# Sequence changes in a minibinder designed against a DJ-1/PfpI domain-containing protein

The target is a DJ-1/PfpI domain-containing protein from Bacteroidales.

Target sequence (possibly a single domain): MPDDYAALVLIGGFGWATQVAERVVPIIRQAVERGKIVGAICNGASFMAKCGFLNSVRHTGNGLEQLQTWGSENYTNPAGYVNAQAVSDRRIVTANGSATLEFARELLLLLENDTPERIEMYYQFNKQGFCALSITSKSIKKQ

Starting 65-residue binder: MNPTLRRFLRALRALGPKPRDRRGRPITIPAVVVQPNERGEIDVYLVFVRPGPDDRWVTRTEVLR

Predicted structure:
């Protein structure tokens, strides 16, 4: 298991509901203790809720009720659920399964991979295509 | 490779141009990516957030059973 890394990322899959997923709990715990970025998308976020890792941060997932079902008594922070594509709080990044691009954006911002302005520029182009460029040419389009 | 992981790696590539240090050299930031597989295991990958010039930026380092 590598231990010199900047971010731990849980990618979705139905296998998070199975017993083998418990092997990841000490890995997540260590990442949080060492102040690493931890990202979780789709059922990766569901698993984080199940194991109590979302109880002190703002977060999201595939739906509040879905997290409550996965977490049962272990998920104690429904007030922290934000209905958004991706949420970043205290180095924990969570996203719903449709939000791969937003998830990547939040991770790159925390990693300081580039300036926030350039990350946002690439995000807007990937999200809207040439329409993102047209937004900046306002005078022509408003006529 | 699992389609969900492939989508994520594509998103990183699309949003993450190559950052450089003060001397203009590319910086690679390692990430550990974990994902359940079809055999009921957990794959563990070492991923360099900024891909280098070759396509060898994702390596499976471990399988949890």
């Amino acid at each position: 298991m590598p231990d010199d890394y900047a971010a731990l990322v849980l990618i979705g899959g139905f296998g998070w509901a199975t017993q083998v997923a418990e092997r990841v709990v000490p890995i997540i715990r260590q990442a949080v203790e060492r102040g690493k970025i931890v990202g979780a998308i789709c059922n990766g976020a569901s698993f984080m809720a199940k194991c109590g890792f979302l109880n002190s941060v703002r977060h999201t997932g595939n739906g509040l009720e879905q997290l409550q079902t996965w977490g049962s008594e272990n998920y104690t922070n429904p007030a922290g659920y934000v209905n958004a594509q991706a949420v970043s709080d205290r180095r924990i990044v969570t996203a719903n399964g449709s939000a791969t691009l937003e998830f990547a954006r939040e991770l790159l911002l925390l990693l300081e991979n580039d300036t926030p302005e350039r990350i946002e520029m690439y995000y807007q182009f990937n999200k809207q295509g040439f329409c993102a460029l047209s937004i900046t040419s306002k005078s022509i389009k408003k006529q | 490779m699992n389609p969900t992981l492939r989508r994520f790696l594509r998103a990183l590539r699309a949003l993450g141009p190559k950052p450089r240090d003060r001397r203009g050299r590319p910086i690679t930031i390692p990430a550990v990516v974990v994902q359940p597989n079809e055999r009921g295991e957990i794959d563990v990958y070492l991923v360099f957030v900024r891909p280098g010039p070759d396509d060898r930026w994702v390596t499976r380092t471990e399988v949890l059973r």

All structures and binding effects described here are computed predictions, not measurements.

Mutant 1. With P30I on the binder, predicted affinity falls below that of the starting design. In the binder's first strand, isoleucine keeps both of proline's interactions, a contact with target Tyr5 and a backbone hydrogen bond with target Ala6. Small gains and losses elsewhere leave the decline without a clear explanation, and the change is dropped.

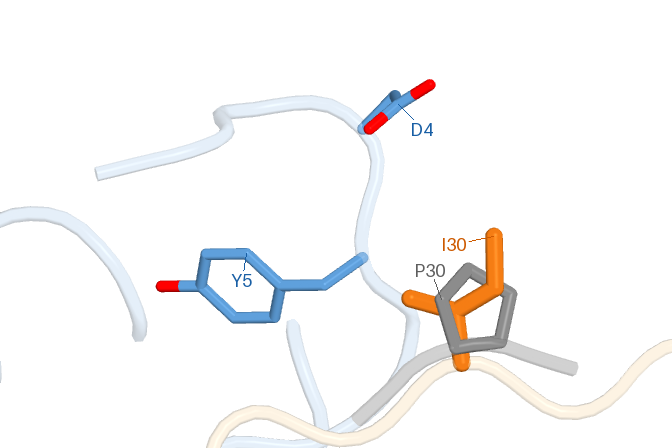
P30I beside target Asp4 and Tyr5, with the old side chain gray, the new one orange and target residues blue. In every panel, a dashed line is a polar contact in that particular model; the text follows the consensus of the predictions, so the two can differ.

Mutant 2. If the binder takes on G16A, its engagement with the target is expected to improve. Gly16, in the loop after the binder's helix, only grazes target Leu108 and Asn113. Alanine rests against Leu108, so its methyl group probably covers a little more hydrophobic surface, and it may also steady the loop. Binder Gln35 gains a hydrogen bond to the backbone of target Gly12. This mutant becomes the best design so far.

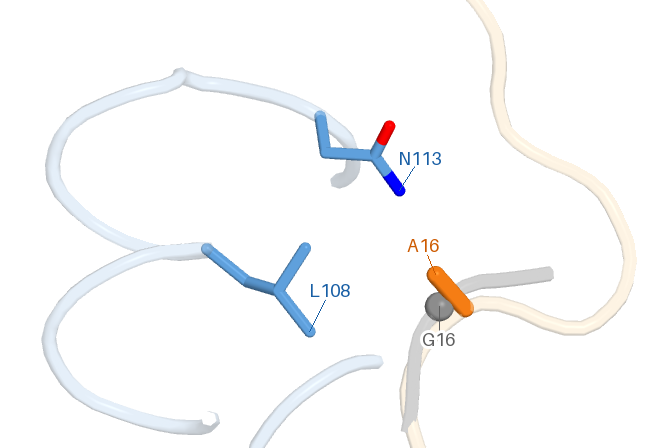
G16A with target Leu108 and Asn113.

Mutant 3. Predicted affinity with A31S shows no real departure from the best design so far. Either small side chain at this first-strand position touches target Ala7, and the added hydroxyl finds no hydrogen-bond partner on the target. Nearby, binder Ile29 trades target Leu111 and Asn113 for Tyr5 and Ala6. The change is not kept.

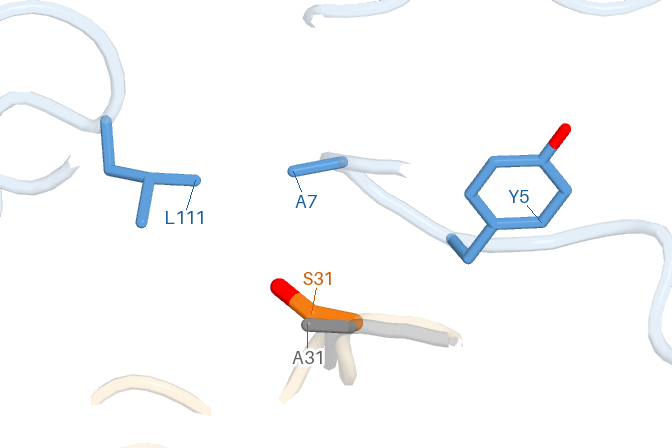
A31S with target Tyr5, Ala7 and Leu111.

Mutant 4. The modelled outcome of L12I/P36F is a loss of binding. In the binder's helix, Ile12 meets target Ala104 and Leu108 just as leucine does. In the first strand, Phe36 keeps proline's contacts with target Gly15 and Trp16 and also reaches Val20 and Ala21. However, binder Phe8 loses target Thr100, and binder Gln35 loses its hydrogen bond. Isoleucine's branched side chain may suit the helix less well, or the ring may crowd its site, but the effects cannot be separated. Both changes are dropped.

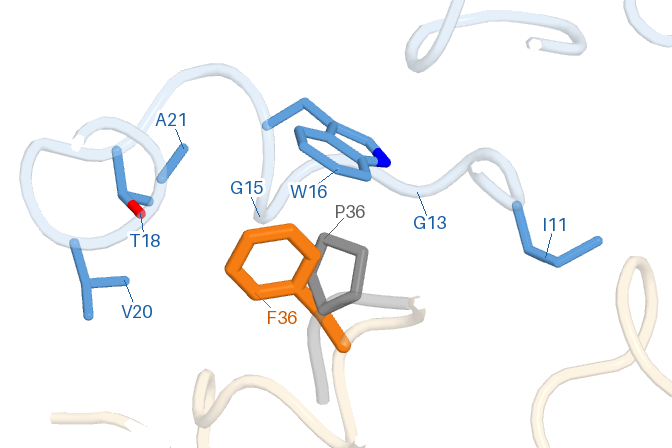
P36F with target Ile11, Gly13, Gly15, Trp16, Thr18, Val20 and Ala21.

Mutant 5. Following I42M, the complex is predicted to be about equally stable. Ile42, in the binder's second strand, lies against target Val20 and Val24, and the longer methionine extends to Trp16 and Ala21 as well. The wider coverage may be offset by the cost of ordering a flexible side chain, or by the loss of binder Gln35's hydrogen bond. Isoleucine stays.

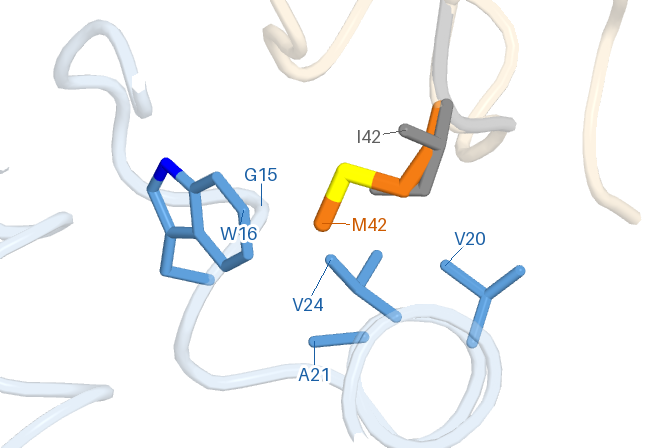
I42M with target Gly15, Trp16, Val20, Ala21 and Val24.

Mutant 6. Against the best design so far, A14S/R65K likely loses on binding. Helix position 14 is only marginally in contact with target Tyr122 and Asn126, whether alanine or serine. At the binder's C terminus, lysine preserves arginine's backbone hydrogen bond to target Arg23, although binder Leu64 loses contact with that residue. Serine's lower helix propensity could contribute, but the contacts explain little, and neither change is kept.

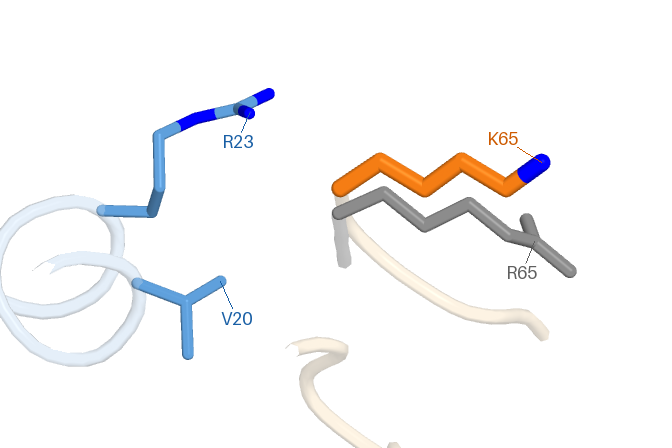
R65K with target Val20 and Arg23.

Mutant 7. With Q35A on the binder, predicted affinity increases. Gln35, in the first strand, touches target Ile11 and hydrogen-bonds to the backbone of target Gly12; alanine retains only the Ile11 contact. Binder Asn2 now bonds to Gly12, while binder Leu5 and Phe8 gain target Ile11 and Ala104, respectively. Some other contacts are lost, but the smaller side chain may let the start of the helix settle closer. The change is carried forward with G16A.

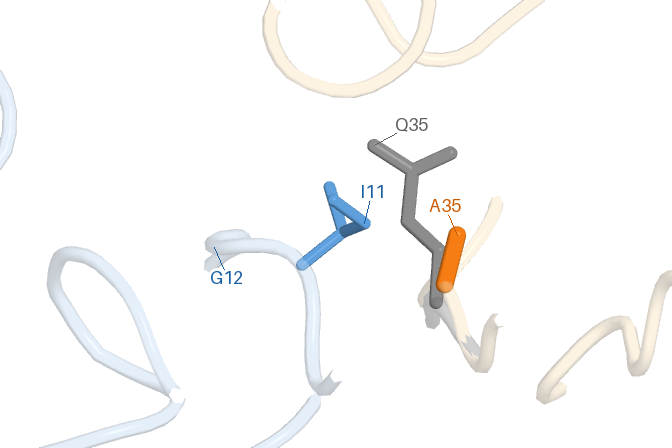
Q35A with target Ile11 and Gly12.

Mutant 8. If the binder takes on A31S/P36R, its engagement with the target is expected to be greatly enhanced. The pose shifts, and position 31 moves from target Ala7 to Val9. Pro36 contacts target Gly13, Gly15 and Trp16, whereas Arg36 has no lasting partner. The first strand slides by about two residues: binder Thr28 replaces Pro30 in pairing with target Ala6, and binder Val34 takes over the site at target Gly15 and Trp16. The gain therefore seems to come from a new strand alignment rather than any bond made by arginine. A31S alone is neutral in an earlier background, which points toward P36R, but the two may cooperate. Both are carried forward.

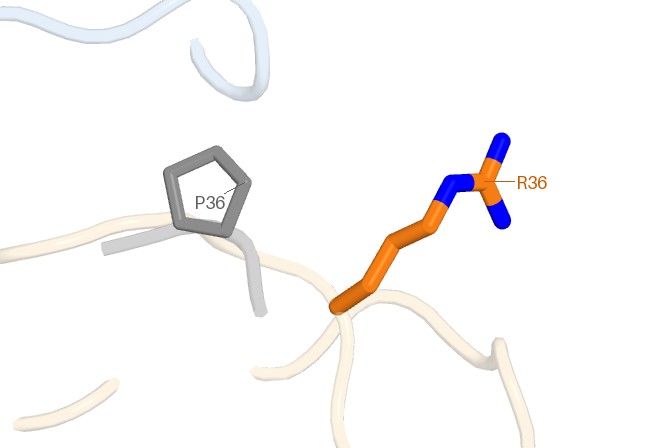
P36R, with the old binder superimposed on the new pose and no target residue near enough to draw.

Mutant 9. Predicted affinity with R7W/V32Y shows a steep decline from the best design so far. Arg7, in the binder's helix, touches target Thr100 and hydrogen-bonds to the backbone of target Gly97. The mutant adopts a different pose, with Trp7 among target Leu101, Arg105, Leu108, Tyr122, Tyr123 and Asn126, the site previously held by binder Leu15. In the first strand, Val32 pairs with the backbone of target Val9 and Ile11 and nestles against Leu10, Trp16 and Val24. Tyr32 pairs only with Val9 and loses those three hydrophobic neighbours. Either bulky ring could force the rearrangement, and both are dropped.

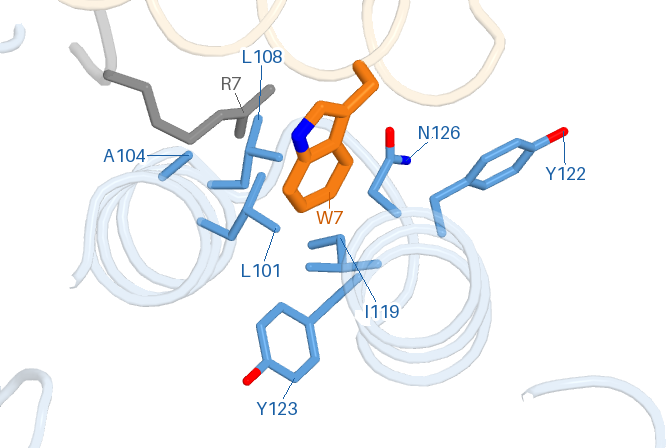
R7W with target Leu101, Ala104, Leu108, Ile119, Tyr122, Tyr123 and Asn126, the old binder superimposed on the new pose.

Mutant 10. The modelled outcome of F48A is a large loss of binding. Phe48, in the binder's second strand, rests against target Pro2, a favorable pairing of rings that alanine cannot reproduce. The pose shifts, and binder Phe8, Leu15 and Ala16 lose target Thr100, Asn126 and Leu108, respectively. Such widespread effects suggest that the ring also supports the binder's fold or placement. Phenylalanine stays.

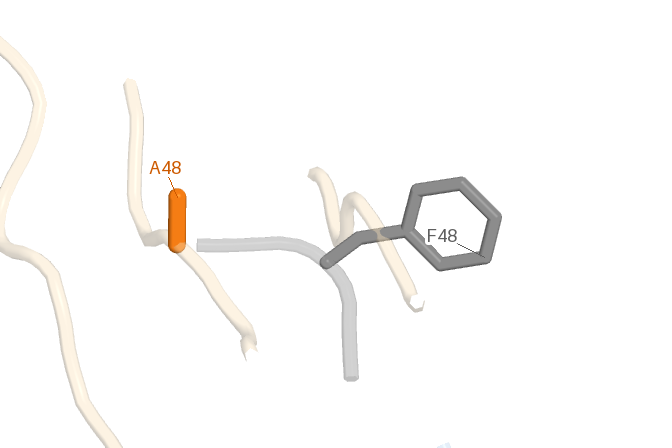
F48A, with the old binder overlaid on the new pose and no target residue within drawing distance.

Mutant 11. Following R20M, the complex is predicted to be much less stable. Arg20, in the loop between the binder's helix and first strand, hydrogen-bonds through its backbone to target Asn113, while Met20 makes no steady contact. The pose shifts, binder Lys18 also loses its bond to Asn113, and binder Arg22 leaves target Asp114 and Thr115. Methionine has the same backbone, so the effect is probably indirect, with arginine favoring the loop shape these contacts need. The change is dropped.

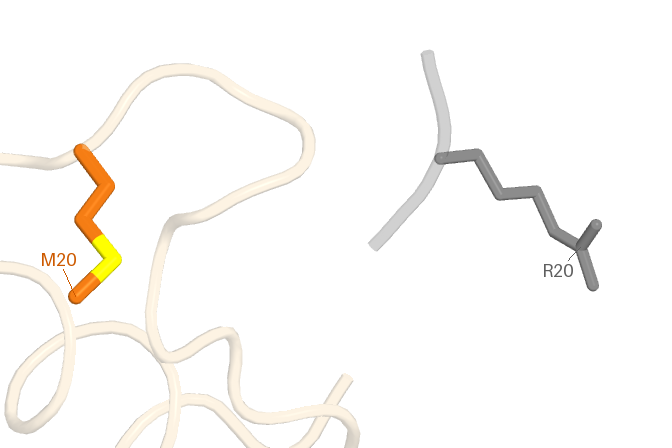
R20M, with the old binder superimposed on the new pose and no target residue close enough to show.

Mutant 12. Against the best design so far, L64Y likely loses on binding by a wide margin. Leu64, in the binder's C-terminal tail, makes a hydrophobic contact with target Ile27. The larger, more polar tyrosine finds no lasting partner, and binder Thr4 loses target Ile41. The ring may fit poorly here, though these few differences do not fully explain so large a drop. Leucine stays.

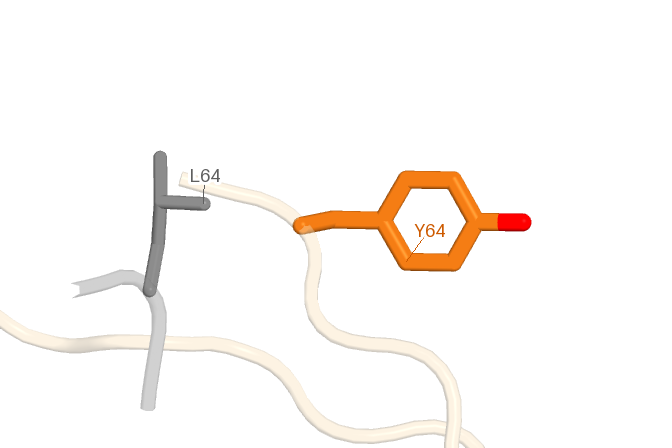
L64Y, with the old binder overlaid on the new pose and no target residue near enough to draw.

Mutant 13. With V34I on the binder, predicted affinity decreases sharply. Val34, in the first strand, fits against target Gly15, Trp16 and Ala21. Ile34 lies elsewhere, pairing with the backbone of target Ala6 and Ala7 and touching Leu111, while binder Phe8 and Ala11 both lose target Thr100. One extra methylene group appears enough to upset the strand alignment, perhaps because the valine site is tight. The change is dropped.

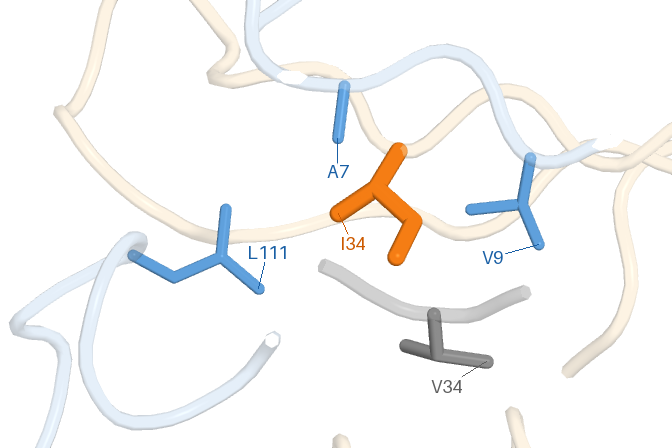
V34I with target Ala7, Val9 and Leu111, the old binder superimposed on the new pose.

Mutant 14. If the binder takes on R7Q/I42A, its engagement with the target is expected to be roughly preserved. In the helix, Gln7 replaces arginine's hydrogen bond to target Gly97 with one to target Thr100. In the second strand, Ala42 still touches target Thr18 and Val20, and neighbouring binder Asp43 gains a salt bridge with target Arg23. Both positions seem tolerant, although opposing effects could be cancelling. Neither change is kept.

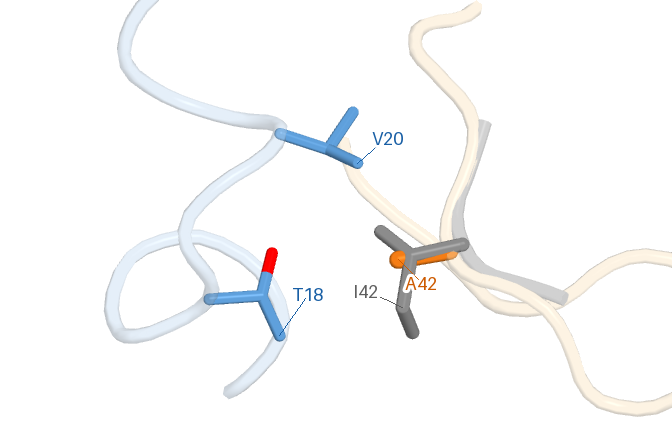
I42A with target Thr18 and Val20.

Mutant 15. Predicted affinity with T4L is about level with the best design so far. Near the start of the binder's helix, leucine keeps threonine's contacts with target Ile11 and Ile41 and adds Gly12. Binder Phe8 and Ala11 lose target Thr100, which may offset any benefit of the more hydrophobic side chain. Threonine stays.

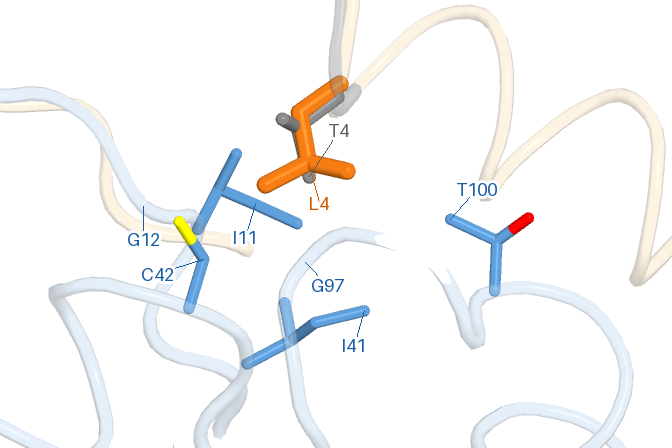
T4L with target Ile11, Gly12, Ile41, Cys42, Gly97 and Thr100.

Mutant 16. The modelled outcome of F8L/A14Q is a large loss of binding. Phe8, in the binder's helix, fills a broad hydrophobic site formed by target Val9, Ile11, Thr100, Phe103, Ala104 and Leu107. The mutant takes a different pose, in which Leu8 touches only target Leu108. Ala14 merely grazes target Tyr122 and Asn126, whereas Gln14 hydrogen-bonds to the backbone of target Gly12. Removing the aromatic anchor is a plausible cause, but it is not tested alone. Both changes are dropped.

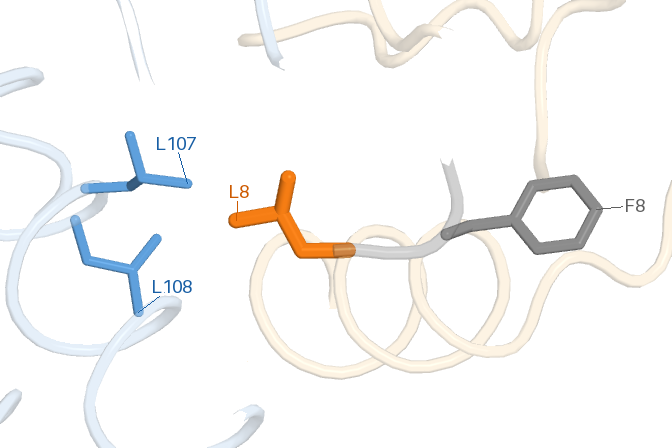
F8L with target Leu107 and Leu108, the old binder superimposed on the new pose.

The best design overall is mutant 8, which carries G16A/A31S/Q35A/P36R. It is predicted to bind far better than the starting design, and its interface is modelled with confidence.

Final binder sequence: MNPTLRRFLRALRALAPKPRDRRGRPITIPSVVVARNERGEIDVYLVFVRPGPDDRWVTRTEVLR

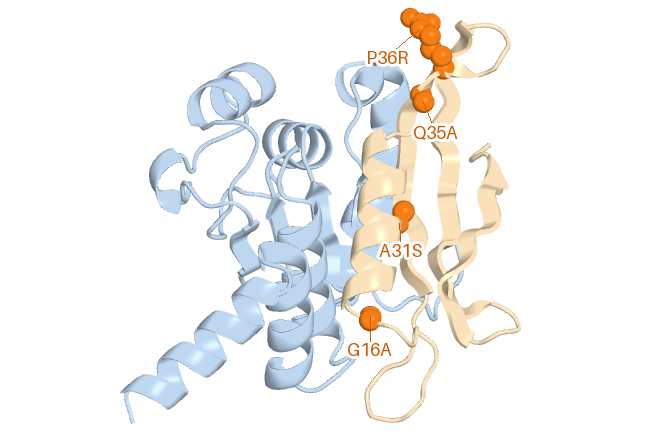
The final complex, with the target pale blue, the binder pale orange and side chains that differ from the start as orange spheres.

The predictions favor a binder that lays a hydrophobic helix against the target while pairing a strand with the backbone of target Ala6, Val9 and Ile11. On the helix, binder Phe8 supplies a ring for the site around target Phe103, and binder Leu15 fills the site between target Leu101, Leu108 and Tyr123. Just beyond, alanine at binder position 16 covers target Leu108 better than glycine. The strand is best served by compact valines at binder positions 32 and 34, facing target Trp16, with alanine at 35 and the Ser31/Arg36 combination that accompanies the preferred alignment.

At the edges, the predictions favor keeping binder Arg20 in the loop beside target Asn113, Phe48 against target Pro2 and Leu64 against target Ile27. Binder positions 4 and 42 appear more permissive, but extra contacts there bring no predicted gain. The changes to avoid are those that remove the aromatic anchors, enlarge the strand valines or put bulky rings at binder positions 7 and 64, although the changes at 7, 8 and 32 are seen only in double mutants.